The binder, an antibody Fv, covers a mixed surface on UPF0102 protein E2O35_02035 from Pseudomonadota: one side of a helix, a partly hydrophobic patch of strands, and loops bearing several charged side chains. All structures and binding effects here are model predictions, and experiments might show something different.

Target sequence: MSSTSVFKRFVPAIVGAEFEKNTERYLNKCGLRTVCRNYRCRGGEIDLVMADGEFIVFVEVRYRRDHRHGTPFESITRVKQKRIIRAASHFLAVNPDFAERPCRFDAVGVSYIDQRVQYDWITAAFST

Starting design: VH: DVQLKQSGPGLVQPSQSLSITCTVSGFELEFYNFHWVRQSPGKGLEWLGVILIAYIKHYNAAFISRLTISKDNSKSQVFFKMNSLQANDTGIYYCGRYNYSTKHAYWGQGTSVTVSS VL: DIQMTQTTSSLSASLGDRVTISCRASQDISSYLNWYQQKPDGTVKLLIYYSSPLASGVPSRFSGSGSGTDYSLTISNLEQEDIATYFCQQYYGSSRTFGGGTKLEIK

Folding the sequences together gives this model.
Amino acid sequence: MSSTSVFKRFVPAIVGAEFEKNTERYLNKCGLRTVCRNYRCRGGEIDLVMADGEFIVFVEVRYRRDHRHGTPFESITRVKQKRIIRAASHFLAVNPDFAERPCRFDAVGVSYIDQRVQYDWITAAFST
Amino acid sequence: DVQLKQSGPGLVQPSQSLSITCTVSGFELEFYNFHWVRQSPGKGLEWLGVILIAYIKHYNAAFISRLTISKDNSKSQVFFKMNSLQANDTGIYYCGRYNYSTKHAYWGQGTSVTVSS
Amino acid sequence: DIQMTQTTSSLSASLGDRVTISCRASQDISSYLNWYQQKPDGTVKLLIYYSSPLASGVPSRFSGSGSGTDYSLTISNLEQEDIATYFCQQYYGSSRTFGGGTKLEIK
């Protein structure tokens, strides 16, 4: 056992957290500002809450390890969508400063191609 | 140019339902909150409810048992339905959108509703 | 639901006067309160958000104050264009209750 796959199993949680941080940095370079990270409520979770001008953007970060998926996004499952929507509803209810801002749900797919990270950012990815 | 155009009946019999359609133009409906408000001589302005992104809804508790708000983003339409109308439901019903950038409210022209006898 | 009360339903004042309109919430709303102006033609304009900051384009003769349950809108140096009905509205939670309104007339 002398392959890199052993190291991948050894640090999967660190790799996941690193991808969310790198995605935040990527979106910051694209002009978005971070509002909060890992927003949680009962039965809901959002990876990143960002501001894009007047918009509040709820971001789902998707990590991909396998190139066999040809497209950046299989659709986000309805179960996952419901969890994101629940958290967004809670976020808006407890943060009146944001409640009347226009909102959208974005997704960012993160993958490696030839040892380089690739970001596939889709604005308004679901629930329209 | 932002426009909100309302349709629906003006005269309603007691215990019947009221349906109003708000058709919007000049912006993409899916990204914005839409409020329903009524104005009556005895009660002034009353907030009835809101529909948000992803069809999230909040209703005034006094109306939740008989009020349904829905929308169709592809048709740029917001729908209002209230059941079991009585005389004290007489008033002018508005759909509205808040513009965050200008801090301005855009209202439909209003639907005058009279609940007779 | 949070109830909003404007005890004065109608107010008459002269041009140049200073006018104060009061609004009370049934519970602490932590300054999450808007003031709206409704002109006679039905046009609604936000004047003040978060109890005191002026909305864009609102003249400085308008000011808001208050905290907790008690809030006020003050109009200094009253002008003819200020003939309108003024509503407070809370946005503390997910509801958006209005006060009953105060109609301002200039005499």

Residues are numbered sequentially along each chain, not by an antibody scheme.

## Mutant 1

Replacing heavy-chain Phe31 with Tyr and Ser101 with Leu is predicted to diminish binding sharply. Originally, Phe31 rests against target Phe55, Arg104 and Ala124, while Ser101 hydrogen-bonds to target Glu54. Leucine has no hydroxyl to offer that acid, but the mutant has no reliable pose, and neither replacement can be singled out.

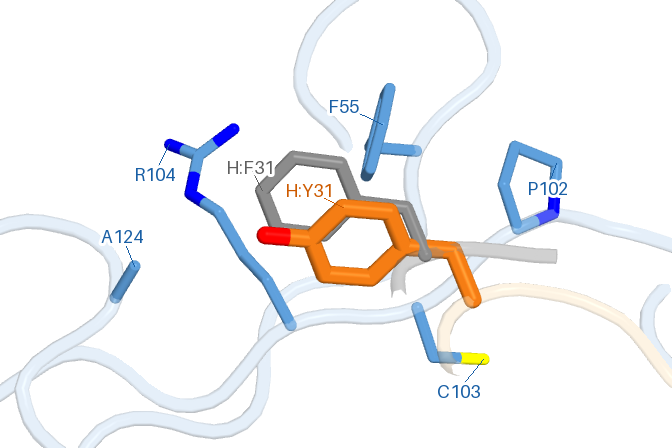
Heavy-chain Phe31 to Tyr, with the old side chain gray, the new one orange, and target residues including Phe55 and Arg104 blue. The close-ups each come from a single predicted structure, whose polar contacts are dashed; the text goes by what most predictions agree on, which may be fewer bonds.

## Mutant 2

Heavy-chain His35 to Asn with Tyr98 to Phe is predicted to diminish binding greatly. Both original residues meet target Glu100, the histidine through a hydrogen bond. The shorter asparagine may not reach it, though the complex is too uncertain to tell.

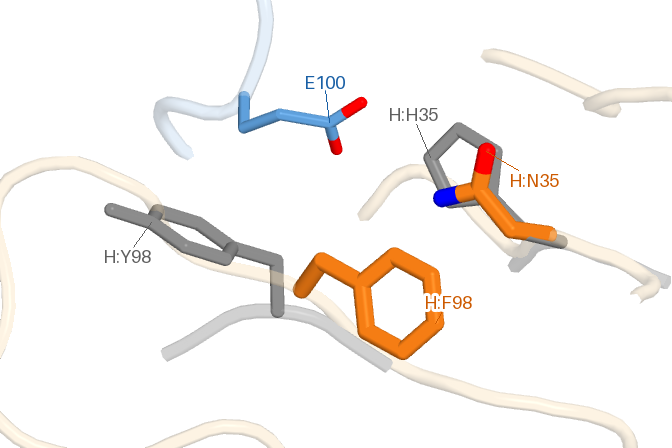
Heavy-chain His35 to Asn and Tyr98 to Phe, beside target Glu100.

## Mutant 3

With heavy-chain Glu30 to Ile and Asn33 to Leu, predicted binding is much diminished. Glu30 lies against target Thr128, and Asn33 hydrogen-bonds to target Glu100 and the Ala99 backbone. No dependable pose emerges; leucine may fit poorly against this loop.

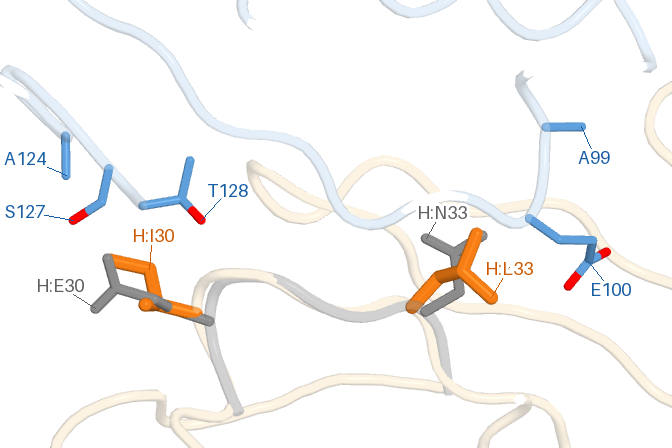
Heavy-chain Asn33 to Leu and Glu30 to Ile, with target Ala99, Glu100 and Thr128.

## Mutant 4

Heavy-chain Asn33 to Pro with Tyr55 to Phe is predicted to boost binding greatly. Proline trades the asparagine's hydrogen bonds for packing against target Glu100 and Arg101. Phe55 settles onto target Thr128, which the tyrosine only grazes. Heavy-chain Glu30 and Tyr32 also gain contacts with target Ser127 and Glu54, respectively, so proline's rigid ring may shape CDR-H1 favorably. The two effects cannot be separated, and both replacements carry forward.

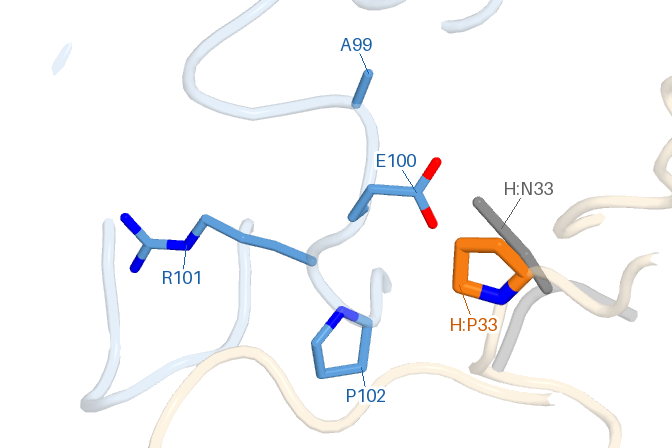
Heavy-chain Asn33 to Pro, beside target Ala99 through Pro102.

## Mutant 5

Adding heavy-chain Phe31 to Tyr and Tyr98 to Asn is predicted to boost binding. Tyr31 keeps its contacts with target Phe55 and Arg104 and the backbone hydrogen bond to Cys103, but no longer packs against Cys103 or Ala124. Asn98 lets go of target Glu100. The benefit may arise elsewhere, as heavy-chain His35, His58 and Tyr100 gain packing against target Glu100, Ala93 and Glu54, respectively.

This becomes the best design so far. It also casts suspicion on Leu101 in mutant 1, although the backgrounds differ.

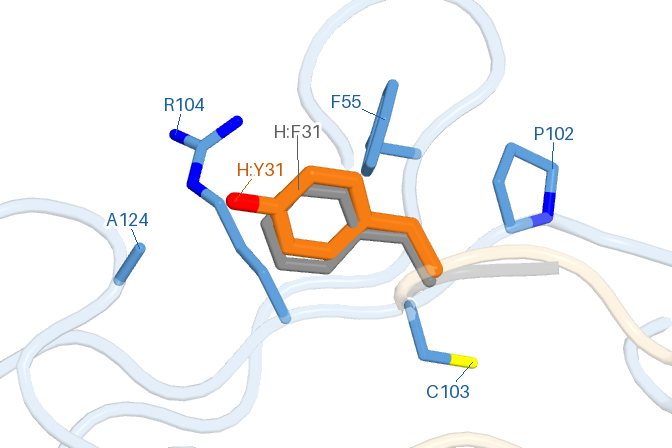
Heavy-chain Phe31 to Tyr, with target Phe55, Cys103, Arg104 and Ala124.

## Mutant 6

Heavy-chain Leu52 to Ile with light-chain Tyr32 to Trp is predicted to diminish binding. Tryptophan still covers target Pro96 and Asp97 but loses the hydrogen bond to Asp97, suggesting that tyrosine's hydroxyl is useful. Either residue at heavy-chain position 52 only brushes the target. Heavy-chain Pro33 and His58 also lose their packing against target Arg101 and Ala93.

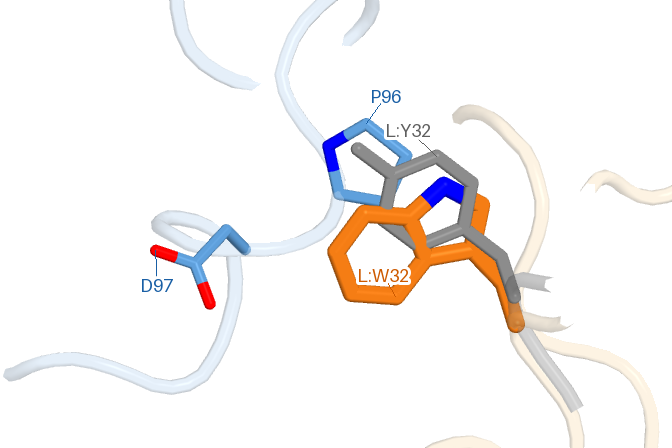
Light-chain Tyr32 to Trp, beside target Pro96 and Asp97.

## Mutant 7

Pairing heavy-chain Tyr31 to Lys with light-chain Tyr32 to Trp is predicted to diminish binding severely. The binder cannot be placed with confidence. Since Trp32 retains a pose in mutant 6, lysine is the likelier cause: it removes a ring from target Phe55 and brings positive charge near target Arg104.

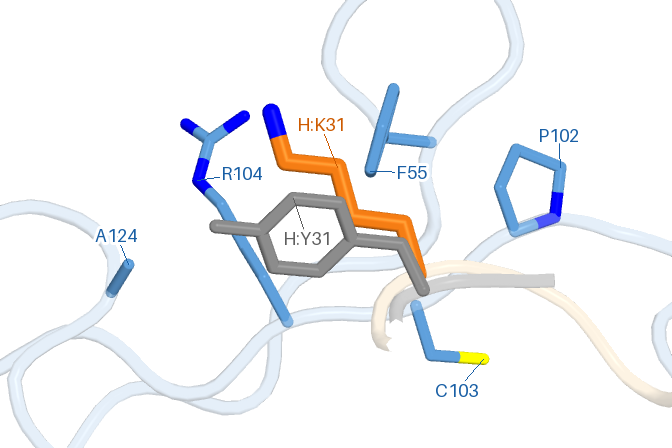
Heavy-chain Tyr31 to Lys, laid onto the earlier design's pose near target Phe55 and Arg104.

## Mutant 8

Predicted binding is greatly diminished by heavy-chain Pro33 to Ser with light-chain Gly93 to Asp. Pro33 sits against target Glu100 and Arg101, while Gly93 skims target Ala93. Serine may loosen CDR-H1, or aspartate may crowd the target helix, but there is no trustworthy pose to distinguish these ideas.

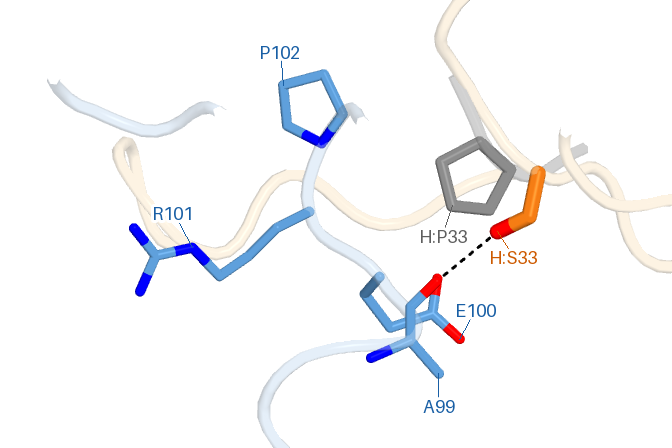
Heavy-chain Pro33 to Ser, with target Glu100 and Arg101.

## Mutant 9

Heavy-chain His35 to Arg with His58 to Leu is predicted to diminish binding sharply. Arg35 turns a hydrogen bond with target Glu100 into a salt bridge, and heavy-chain Leu52 gains target Leu92. However, Leu58 loses the hydrogen bond to target Ser89 and hardly reaches Ala93. Light-chain Tyr32 loses its bond to target Asp97, and light-chain Ser94 leaves target Ala93. These scattered losses seem to outweigh the new charge pair.

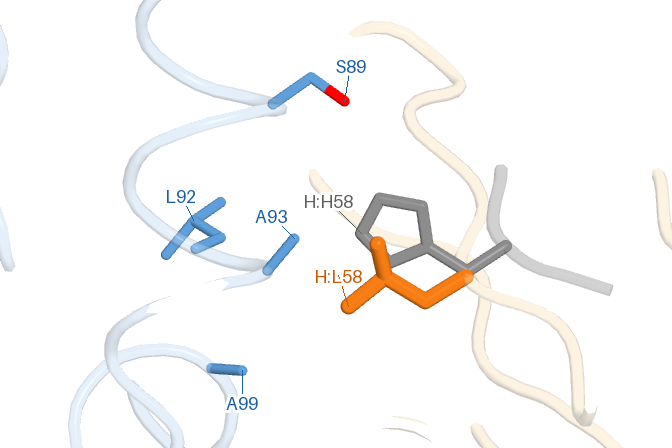
Heavy-chain His58 to Leu, near target Ser89, Leu92 and Ala93.

## Mutant 10

Changing heavy-chain Ile56 to Glu and Tyr100 to Ile is predicted to diminish binding heavily. Ile56 lies on target Ile85, Ala88 and Ser89, a largely nonpolar helix patch that probably disfavors a charge. Tyr100 touches target Glu54 and hydrogen-bonds to Arg101, which an isoleucine side chain cannot do. The new arrangement is uncertain, and either change could be responsible.

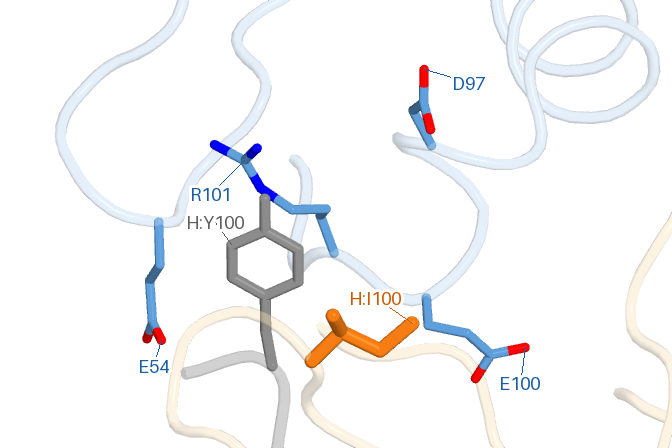
Heavy-chain Tyr100 to Ile, with target Glu54 and Arg101.

## Mutant 11

Heavy-chain Tyr31 to Leu and Tyr32 to His together greatly diminish predicted binding. Tyr31 covers target Phe55 and Arg104, and Tyr32 covers target Pro102. Smaller side chains may fill this area poorly, though no reliable structure confirms it.

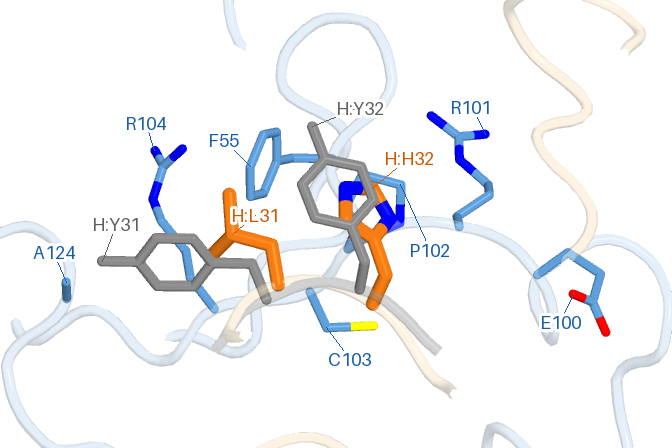
Heavy-chain Tyr31 to Leu and Tyr32 to His, laid onto the earlier design's pose near target Phe55, Pro102 and Arg104.

## Mutant 12

Heavy-chain His35 to Phe with Phe55 to Asn is predicted to leave binding about unchanged. Phe35 makes no lasting target contact, and Asn55 only grazes target Thr128. Target Glu100 loses both its histidine partner and its salt bridge to light-chain Arg96. In possible compensation, heavy-chain Asn98 hydrogen-bonds to that glutamate, and heavy-chain His58 engages target Leu92 and the Ser89 backbone. Neither replacement is kept.

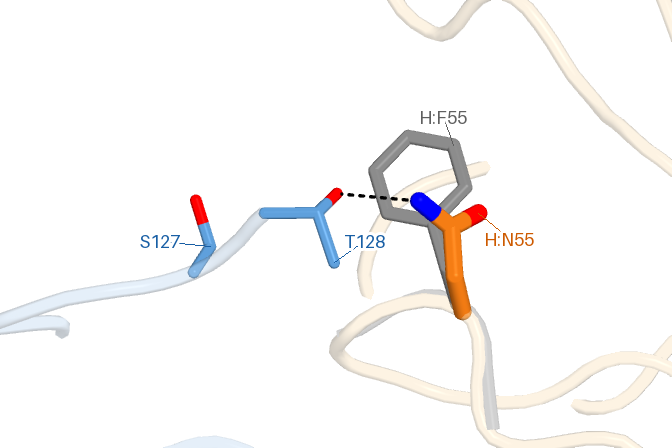
Heavy-chain Phe55 to Asn, beside target Ser127 and Thr128.

## Mutant 13

Returning heavy-chain Tyr31 to Phe while changing Ile53 to Asn is predicted to diminish binding. Phe31 recovers packing against target Cys103 and Ala124. Asn53, however, abandons target Cys103 and Phe105 for Thr128, and heavy-chain Ala54 loses target Ile85 and Phe105. Despite some gains by neighbors, a polar residue appears ill suited to this hydrophobic patch.

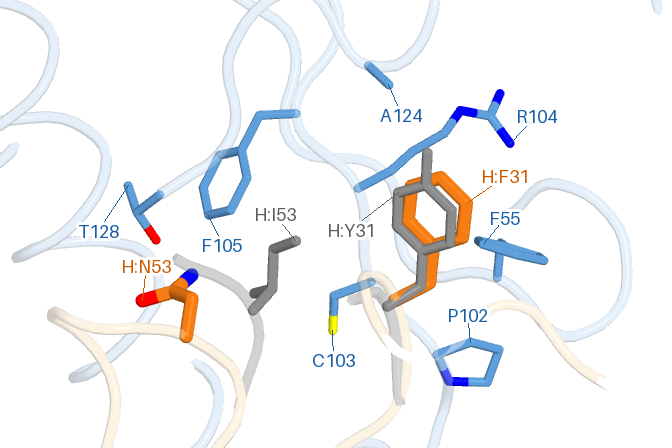
Heavy-chain Tyr31 to Phe and Ile53 to Asn, with target Phe55, Cys103, Phe105 and Thr128.

## Mutant 14

With heavy-chain Ile56 to Phe and light-chain Gly93 to Glu, binding is predicted to diminish. Phe56 keeps target Ser89 but loses Ile85 and Ala88, so the ring may fit the helix less well than a branched side chain. Glu93 finds no steady partner. Heavy-chain Ile53 and Ala54 gain contacts, but heavy-chain His58 and light-chain Ser94 both leave target Ala93.

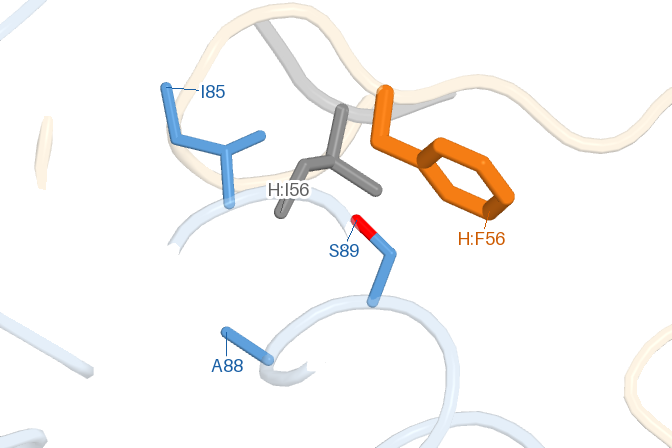
Heavy-chain Ile56 to Phe, beside target Ile85, Ala88 and Ser89.

## Mutant 15

Heavy-chain Ala54 to Ser with Phe55 to Tyr is predicted to diminish binding greatly. Each replacement adds a hydroxyl, and no dependable pose results. Ala54 nestles against target Ile85 and Phe105, where a polar group may be costly to bury. Tyr55 may also weaken contact with target Thr128, which it scarcely reaches in the starting design.

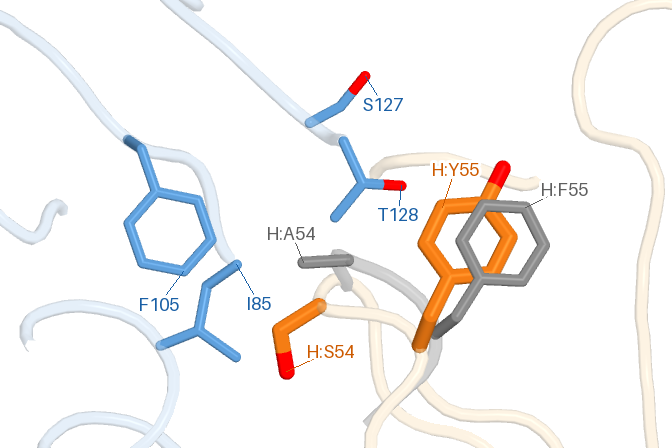
Heavy-chain Ala54 to Ser and Phe55 to Tyr, laid onto the earlier design's pose near target Ile85, Phe105 and Thr128.

## What the predictions favor

The best design overall is mutant 5, carrying heavy-chain Tyr31, Pro33, Phe55 and Asn98. It is predicted to bind far better than the start, with a confidently modelled interface.

Final design: VH: DVQLKQSGPGLVQPSQSLSITCTVSGFELEYYPFHWVRQSPGKGLEWLGVILIAFIKHYNAAFISRLTISKDNSKSQVFFKMNSLQANDTGIYYCGRNNYSTKHAYWGQGTSVTVSS VL: DIQMTQTTSSLSASLGDRVTISCRASQDISSYLNWYQQKPDGTVKLLIYYSSPLASGVPSRFSGSGSGTDYSLTISNLEQEDIATYFCQQYYGSSRTFGGGTKLEIK

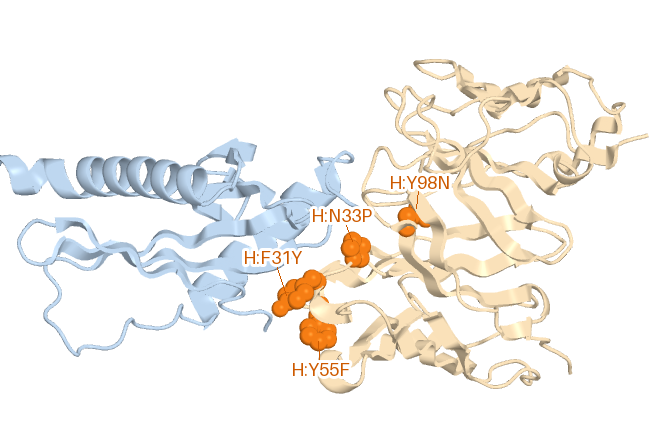
The final complex, with the target pale blue, the binder pale orange, and side chains that differ from the start as orange spheres.

Because replacements come in pairs, preferences at single positions are inferences. In CDR-H1, the predictions favor large aromatics at 31 and 32 over target Phe55, Arg104 and Pro102, and proline at 33. In CDR-H2, they favor aliphatic Ile53, Ala54 and Ile56 against target Phe105 and the helix, with His58 bonding to target Ser89. Heavy-chain position 55 appears more forgiving.

The target's acidic residues seem to want polar partners: heavy-chain Tyr100 and Ser101 at Glu54, light-chain Tyr32 at Asp97, and heavy-chain His35 and light-chain Arg96 at Glu100, where another donor may substitute.

The predictions argue against polar or charged side chains on the hydrophobic patch, a ring at heavy-chain 56, lysine or leucine at heavy-chain 31, and acids at light-chain 93. They also disfavor gaining a salt bridge at the expense of established hydrogen bonds and packing.